The binder covers a mostly helical surface on indolepyruvate oxidoreductase subunit beta, from the Terrabacteria group. Two helical stretches supply most of this surface, with nearby loops adding the rest. All structures and outcomes here are computed, and none comes from a binding measurement.

Target sequence, possibly one domain of the protein: MNVIIAGVGGQGTVLASKLIAYAAMEREDFVRTAETIGMAQRGGSVLGHVRFLSARELNQGKELLSPLVPKAQADLLIGFEPGEAVRALDFLRPGGVVVVASGTVPPVTATLAKRRYDGNAELAYLQSLAASKHIGKLVVVDGQSICETCGSPRVLNVALLGAAASSGALGFSADQFDKAIEAQIKERFVALNKQALRLGAAEFTQKM

Starting minibinder, 68 residues: MKRKKSKKEKEFERRVKILLKLLEKKGRTHGDLLKFFERQGKGFPYELEEMSEEEFEELLKKFSEENQ

Structure prediction before any mutation:
């Protein structure tokens, strides 16, 4: 399993990687993680690489010789914004799964000419790729609505993991993140992140 | 009820379809396309909504004829 997580610094790409790694290790998978600089027009783009093999695959002699996902080898691409997902598309294998948040966070440092960057064109591009089967499955998550419901913008990463799990792309269920959340997140925020996880998981089943 | 697509939305979809066929024909990647737009000083994909038909045709010709 090869996963790419595309976002900017501060959007929780590292925590999302840690949650996936923890959940995979709980079932005794062999896991490697890494982070690289993404193709970004805004600076601060980060790509999370998460790769894991089952105990069975290890016994068959499979190995992870690099923590980096090779181009065209990602089974799953998680995009914190549509533009970040588009910029990471070369990592996605043919027929791979994309899980993407539909909104953007306006930049704090604004320019007078930025009104066209709302992510709609990027999302439309991803939808065109899904319609032509270049993307095998596209899951669009209303991340802003979920974050508003939970009362925190910081749960977007967990919401996306919930959607990724319910899509079938990770090979484990959303509830297998419960222990990861308990282990990696401060106790006072655990319930909030579990709520976001379930809301994100519901985004996929709502359409099906 | 399905919303009727605007002229701008239909034009965007048509242009994306043309670009995707060209990528497949040339054995090129999305990264090649993004880098090409960057070299042309254009943002991808939102400028596909804004450029004229003449600009789009010139862009297609340049992409088809250049080694990336």
């Amino acid at each position: 399993m090869n996963v790419i997580i595309a976002g900017v610094g501060g959007q929780g790409t590292v925590l999302a990687s840690k949650l996936i790694a923890y959940a995979a290790m709980e079932r005794e998978d062999f896991v490697r993680t890494a982070e690289t600089i993404g193709m970004a027009q805004r600076g601060g783009s980060v790509l999370g690489h998460v790769r894991f093999l089952s105990a069975r695959e290890l016994n068959q002699g499979k190995e992870l010789l690099s923590p980096l996902v090779p181009k065209a080898q990602a089974d799953l691409l998680i995009g914190f914004e549509p533009g970040e997902a588009v910029r990471a598309l070369d990592f996605l294998r043919p027929g791979g799964v994309v899980v993407v948040a539909s909104g953007t966070v306006p930049p704090v440092t604004a320019t007078l000419a930025k009104r066209r960057y709302d992510g709609n064109a990027e999302l439309a591009y991803l939808q065109s790729l899904a319609a032509s089967k270049h993307i095998g499955k596209l899951v669009v998550v209303d991340g802003q609505s979920i974050c508003e419901t939970c009362g925190s913008p910081r749960v977007l990463n967990v919401a996306l993991l919930g959607a990724a799990a319910s899509s079938g792309a990770l090979g484990f269920s959303a509830d297998q993140f419960d222990k990861a959340i308990e282990a990696q997140i401060k106790e006072r925020f655990v319930a909030l992140n579990k709520q976001a996880l379930r809301l994100g998981a519901a985004e996929f089943t709502q359409k099906m | 009820m399905k919303r009727k697509k605007s002229k701008k939305e239909k034009e965007f979809e048509r242009r994306v379809k043309i670009l995707l066929k060209l990528l497949e024909k040339k054995g090129r990647t999305h990264g090649d396309l993004l880098k090409f737009f960057e070299r042309q000083g254009k943002g991808f994909p939102y400028e596909l909504e804004e450029m004229s038909e003449e600009e789009f045709e010139e862009l297609l010709k340049k992409f088809s004829e250049e080694n990336q």

One target stretch presents V86, R87, L89 and D90, and the other runs from A121 to S132. Replacements are always in the binder, and each trial is compared with the parent, the best design up to that point.

## Trial 1

Q: What happens when F12Y and L20K in helix 1 join F44Y in helix 3?

A: Together they are predicted to weaken binding greatly. In the parent, all three residues touch target Y125, with F12 also reaching A121 and A124, L20 reaching L129, and F44 reaching V86. The variant has no reliable pose. Adding hydroxyls and a charge to this largely nonpolar patch may be costly, but no replacement can be singled out.

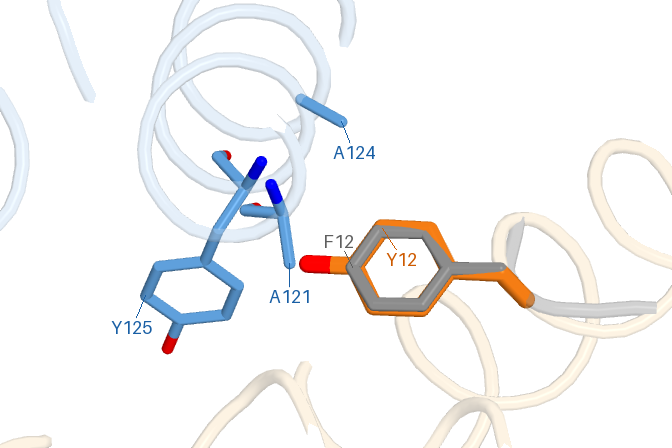
F12Y overlaid on the parent's pose near target A121, A124 and Y125, with the old side chain gray, the new one orange and target residues blue. Dashes in these pictures mark polar contacts in a single prediction; only those that persist from model to model count as bonds in the text.

## Trial 2

Q: How does V16A, in helix 1, fare?

A: It is computed to be highly unfavorable. V16 rests against target Y125 and S128, and with alanine the binder cannot be placed with confidence. Removing valine's methyl branches probably leaves a gap beside the tyrosine ring.

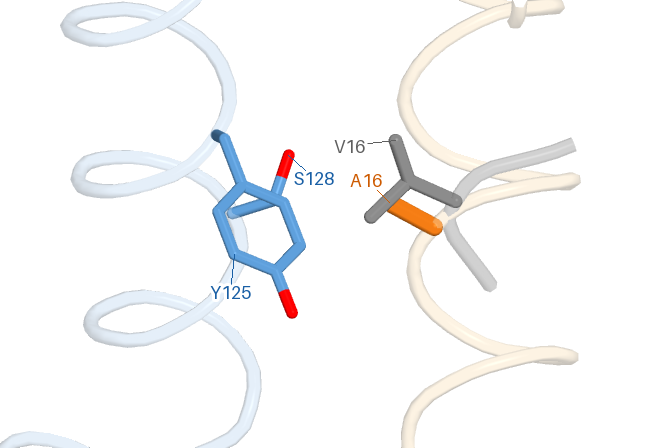
V16A with target Y125 and S128.

## Trial 3

Q: What does F44L do in helix 3?

A: It is predicted to weaken binding sharply. F44 spans target V86 and Y125, whereas leucine keeps only the Y125 contact. Both side chains are hydrophobic, so the ring's reach and shape seem to be what matter.

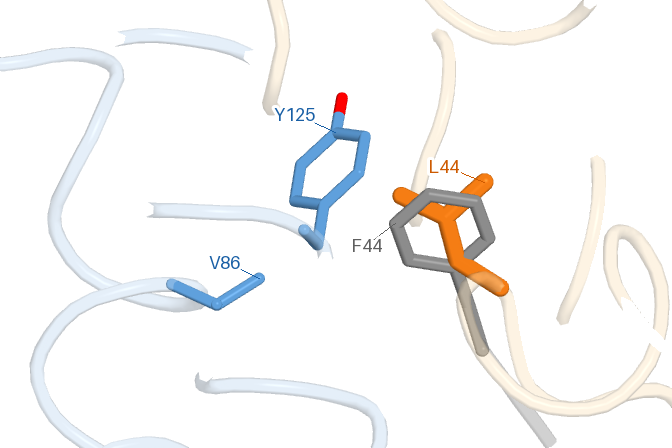
F44L with target V86 and Y125.

## Trial 4

Q: What follows from G31K, in helix 2?

A: The computed effect is strongly unfavorable. G31 hydrogen bonds through its backbone to target D90, and the lysine variant lacks a dependable pose. Lysine could in principle pair with aspartate, but its long side chain may not fit where the backbone comes so close.

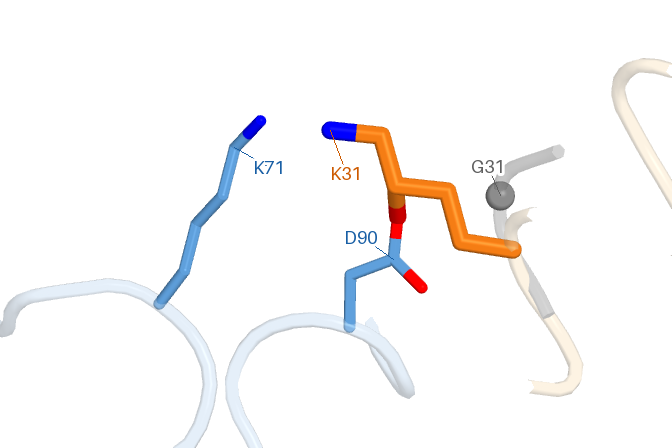
G31K with target K71 and D90.

## Trial 5

Q: How does F12L, in helix 1, compare with the parent?

A: It is predicted to weaken binding. F12 lies across target A121, A124 and Y125, while leucine reaches only A121. Small alanines probably leave a shallow surface that a flat ring covers better.

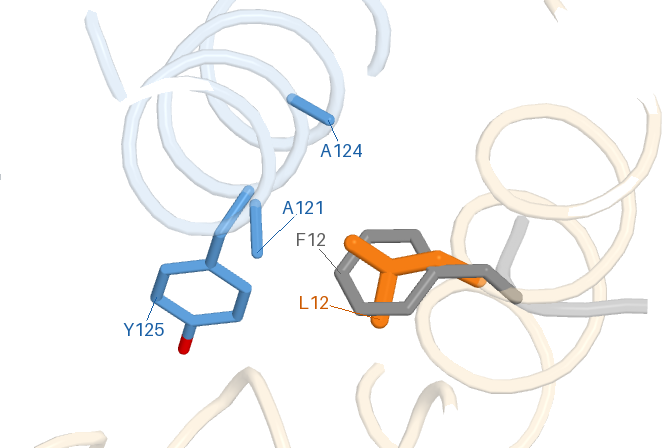
F12L with target A121, A124 and Y125.

## Trial 6

Q: What is the effect of V16L, in helix 1?

A: Binding is predicted to weaken greatly. Valine's fit against target Y125 and S128 gives way to an uncertain pose. With both smaller alanine and larger leucine faring badly, this space appears closely matched to valine.

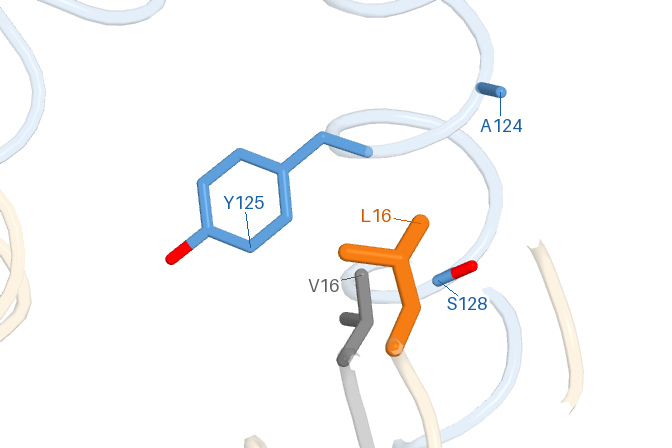
V16L with target A124, Y125 and S128.

## Trial 7

Q: What comes of L20I, L33R and F44V, one in each of helices 1, 2 and 3?

A: The set is computed to be very unfavorable. In the parent, L20 meets target Y125 and L129, L33 grazes Y125, and F44 bridges V86 and Y125. No convincing arrangement emerges for the variant. Trial 3 makes the lost ring a suspect, though the altered branching at 20 and the new charge at 33 could contribute.

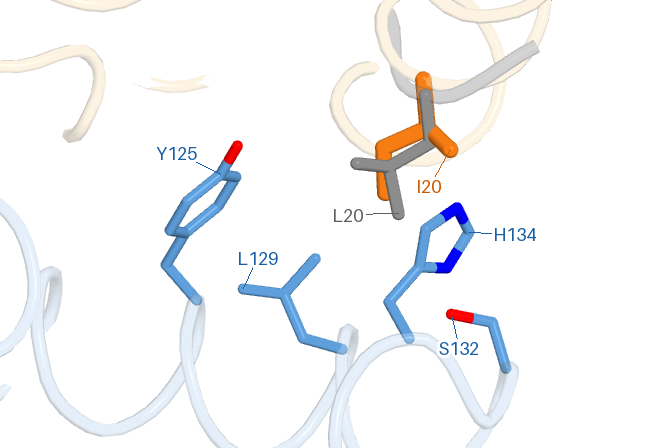
L20I overlaid on the parent's pose near target Y125, L129, S132 and H134.

## Trial 8

Q: How does F12N in helix 1 fare alongside H30Y and D32N in helix 2?

A: A large weakening of binding is predicted, and the pose is unresolved. The parent's H30 links both target stretches: it touches L89 and L129 and hydrogen bonds to Y125 and, through its backbone, to D90. D32 only brushes D90. Tyrosine may be too long to stand in for histidine, but asparagine also removes the F12 ring, so the cause stays open.

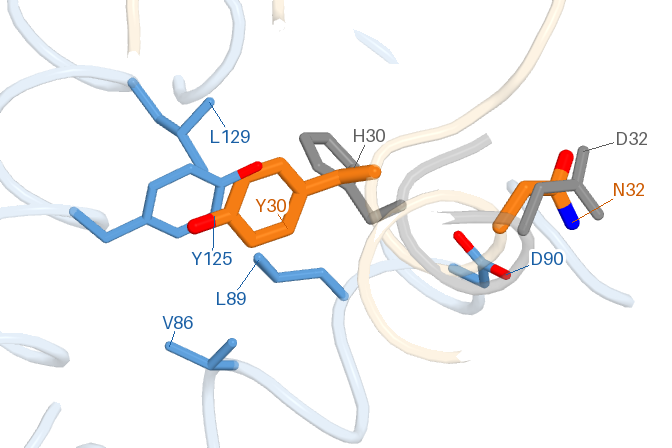
H30Y and D32N overlaid on the parent's pose near target L89, D90, Y125 and L129.

## Trial 9

Q: What happens with F12V, F44L and the loop replacement T29S?

A: They are computed to be strongly unfavorable, with no trustworthy pose. Both rings that touch target Y125 are gone, and F44L is already costly alone in the predictions. T29 hydrogen bonds to target D90. Serine retains a hydroxyl, but its own effect cannot be read from this trial.

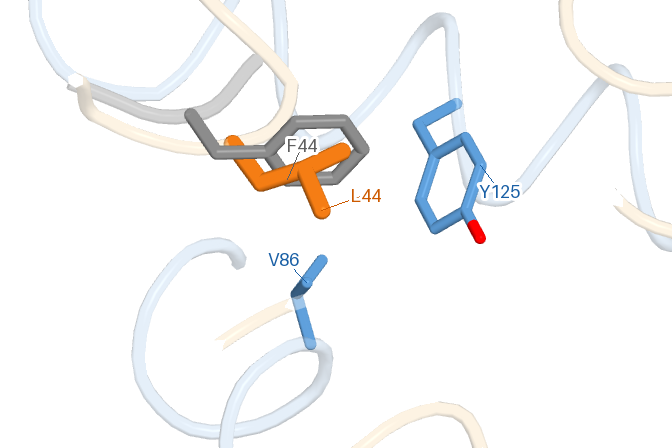
F44L with target V86 and Y125.

## Trial 10

Q: What does Y46F do in helix 3?

A: Predicted binding is essentially unchanged. Y46 skims target A121 and E122, whereas phenylalanine settles against R115 and Y117. Binder E49 also comes near target D118, another negative charge, which may offset the new packing. The parent stays as it is.

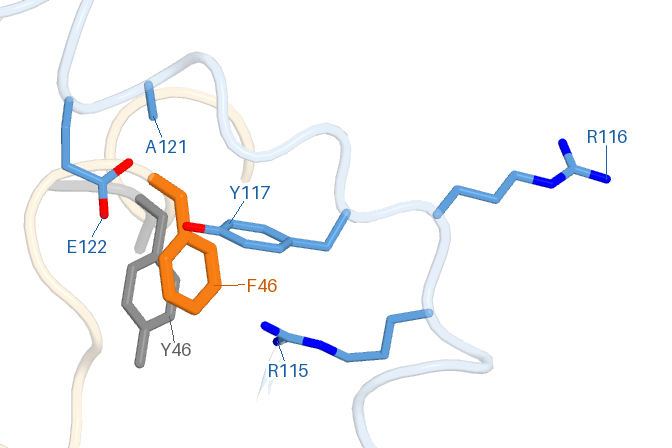
Y46F with target R115, Y117, A121 and E122.

## Trial 11

Q: How does P45K, in helix 3, turn out?

A: It is computed to be highly unfavorable. P45 nestles against target A121, E122 and Y125, and the lysine variant has no well-defined placement. Despite the nearby glutamate, the site may be too cramped for a long, charged side chain.

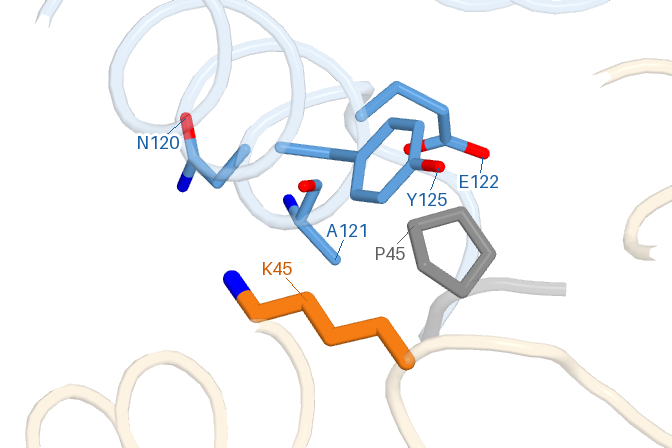
P45K overlaid on the parent's pose near target A121, E122 and Y125.

## Trial 12

Q: What results from F12V and L23F in helix 1, together with Y46F?

A: This combination is predicted to weaken binding severely and leaves the pose in doubt. Y46F alone is about neutral, which points toward the other replacements. Valine may cover less of target A121, A124 and Y125 than F12 does, while phenylalanine at 23 may crowd Y125, which L23 only grazes.

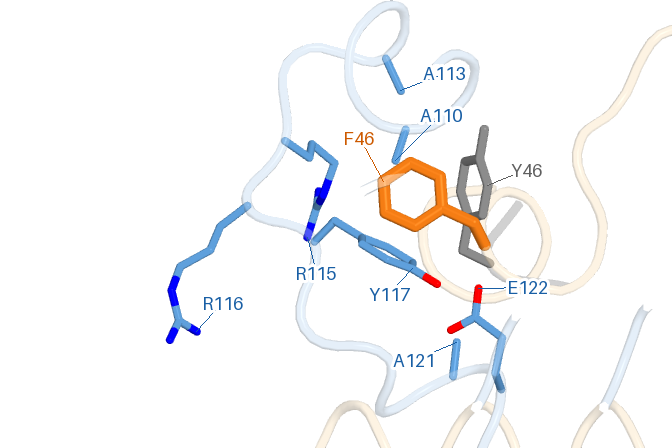
Y46F with target R115, Y117, A121 and E122.

## Trial 13

Q: How does P45A, in helix 3, turn out?

A: It is predicted to strengthen binding and is carried forward into the new parent. Alanine gives up proline's contact with target Y125, keeps A121 and E122, and adds a backbone hydrogen bond to E122. Proline has no backbone NH to donate, so freeing that group plausibly explains the gain. Lysine also has an NH, suggesting that small size matters too. Binder Y46 now rests on target D118, although binder E49 approaches that like charge.

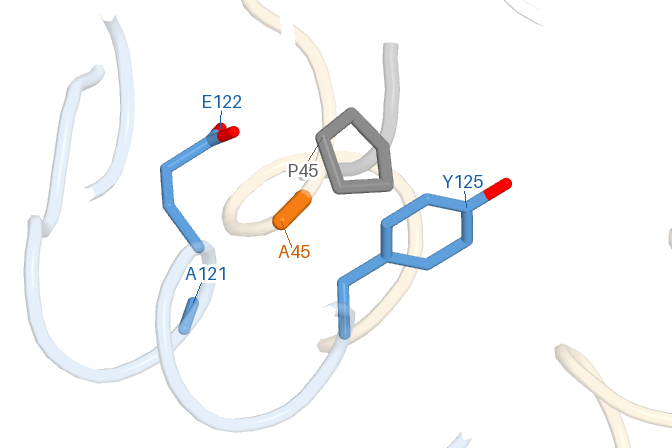
P45A with target A121, E122 and Y125.

## Trial 14

Q: What do G31S, Y46K and the loop replacement G43P do together?

A: Their computed effect is very unfavorable, with no credible pose. In the parent, the G31 backbone bonds to target D90, G43 lightly touches R115 and R116, and Y46 leans on R116 and D118. Proline restricts the loop, and lysine puts a positive charge near an arginine, but this trial cannot separate the effects.

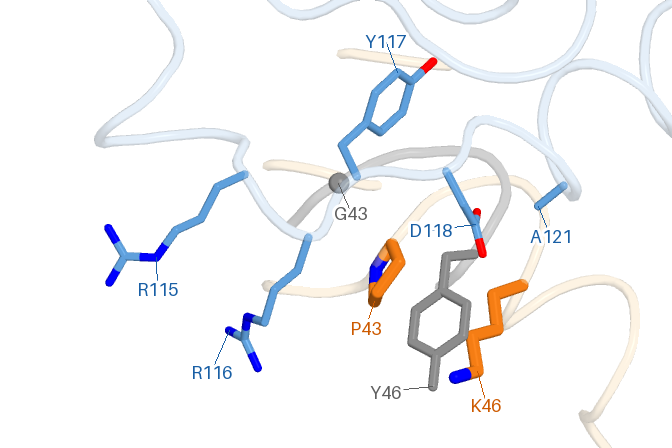
Y46K and G43P with target R115, R116 and D118.

## Trial 15

Q: What does G31S, in helix 2, do by itself?

A: It is predicted to weaken binding greatly. Glycine's backbone bonds to target D90, while the serine variant cannot be positioned reliably. In this parent, even a small side chain may disturb that close approach.

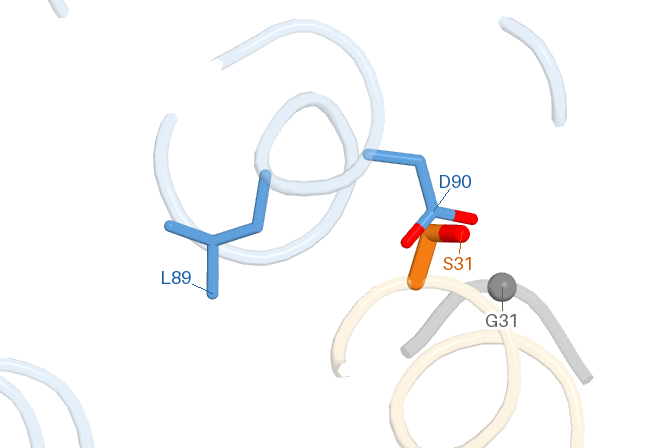
G31S overlaid on the parent's pose near target L89 and D90.

## Trial 16

Q: How does D32N fare with F44Y and E47V in helix 3?

A: The three are computed to be strongly unfavorable. Position 32 has no lasting target contact either way, and Y44 still meets target V86 and Y125, but valine removes E47's salt bridge to target R116. The binder shifts: its L34 leaves V86, and its A45 loses both A121 and the hydrogen bond to E122. The missing salt bridge or the added hydroxyl could be responsible.

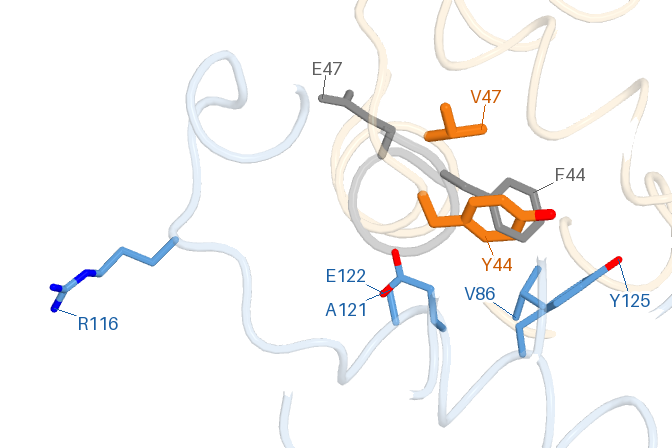
F44Y and E47V with target V86, R116 and Y125.

## Trial 17

Q: What happens when L20A in helix 1 joins G31S and L34I in helix 2?

A: Together they are predicted to strengthen binding, and all three enter the new parent. In the previous parent, L20 touches target L129 and H134; alanine keeps only H134. S31 retains the backbone bond to target D90 and adds another hydrogen bond to it. Isoleucine at 34 keeps target R87 and exchanges V86 for M39. Elsewhere, binder E13, V16 and L48 gain contacts with target S128, L129 and Y125, respectively.

G31S alone is computed to be very unfavorable, so its effect depends on its companions. Perhaps they let the helices settle in a way that makes room for the hydroxyl, but no single replacement earns the credit.

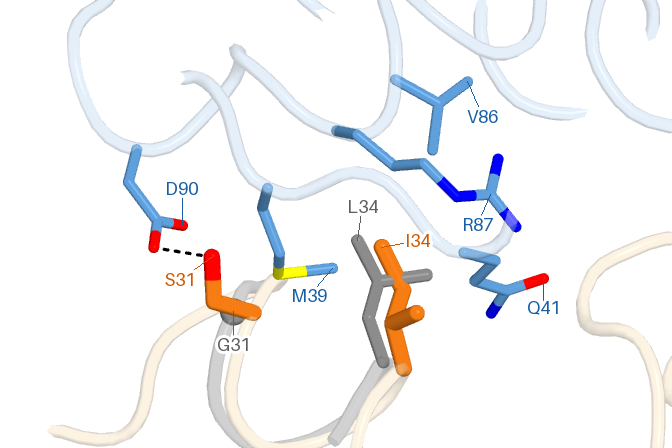
L34I and G31S with target M39, V86, R87 and D90.

## Trial 18

Q: What is the effect of G43P, in the loop before helix 3?

A: Predicted binding weakens sharply. Glycine and proline both just brush target R116, yet binder A45 loses its backbone bond to target E122, and binder Y46 leaves target D118. The stiffer loop probably misaligns the start of helix 3.

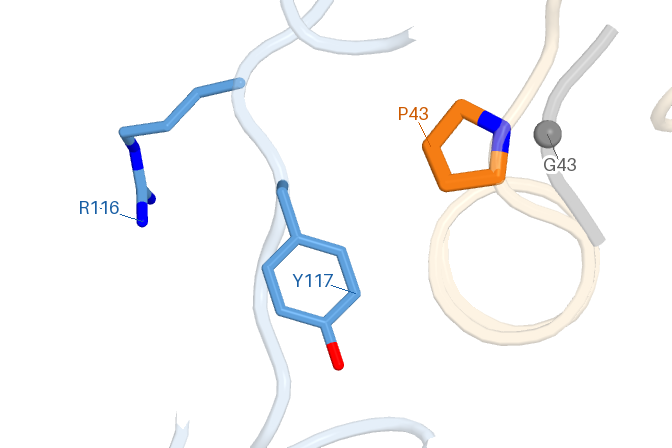
G43P with target R116 and Y117.

## The resulting design

The best design comes from trial 17 and carries L20A, G31S, L34I and P45A. It has a confidently modelled interface and is predicted to bind far more strongly than the starting design.

Final sequence: MKRKKSKKEKEFERRVKILAKLLEKKGRTHSDLIKFFERQGKGFAYELEEMSEEEFEELLKKFSEENQ

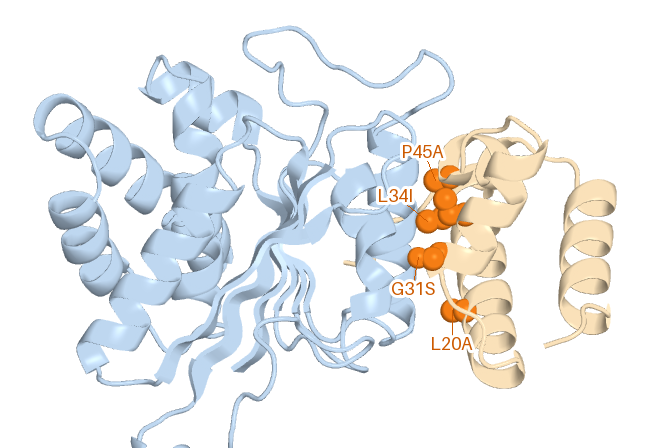
The final complex, with the target pale blue, the binder pale orange and side chains that differ from the start as orange spheres.

## What this target wants

The predictions favor a close-fitting, mostly nonpolar cluster around target Y125: phenylalanine at binder positions 12 and 44, and valine at 16. H30 links this cluster to target D90, which also hydrogen bonds with binder T29 and S31, although H30 and T29 are never replaced alone. Serine at 31 is favored only in the company of A20 and I34.

At the start of helix 3, the predictions favor glycine at 43 and a small residue with a free backbone NH at 45, where alanine bonds to target E122. Position 46 accepts either tyrosine or phenylalanine in the starting design.

The replacements to avoid, as computed, are leucine in place of the rings at 12 or 44, alanine or leucine at 16, lysine at 31 or 45, and proline at 43. A nearby acidic target residue is not enough reason to add lysine where space appears tight.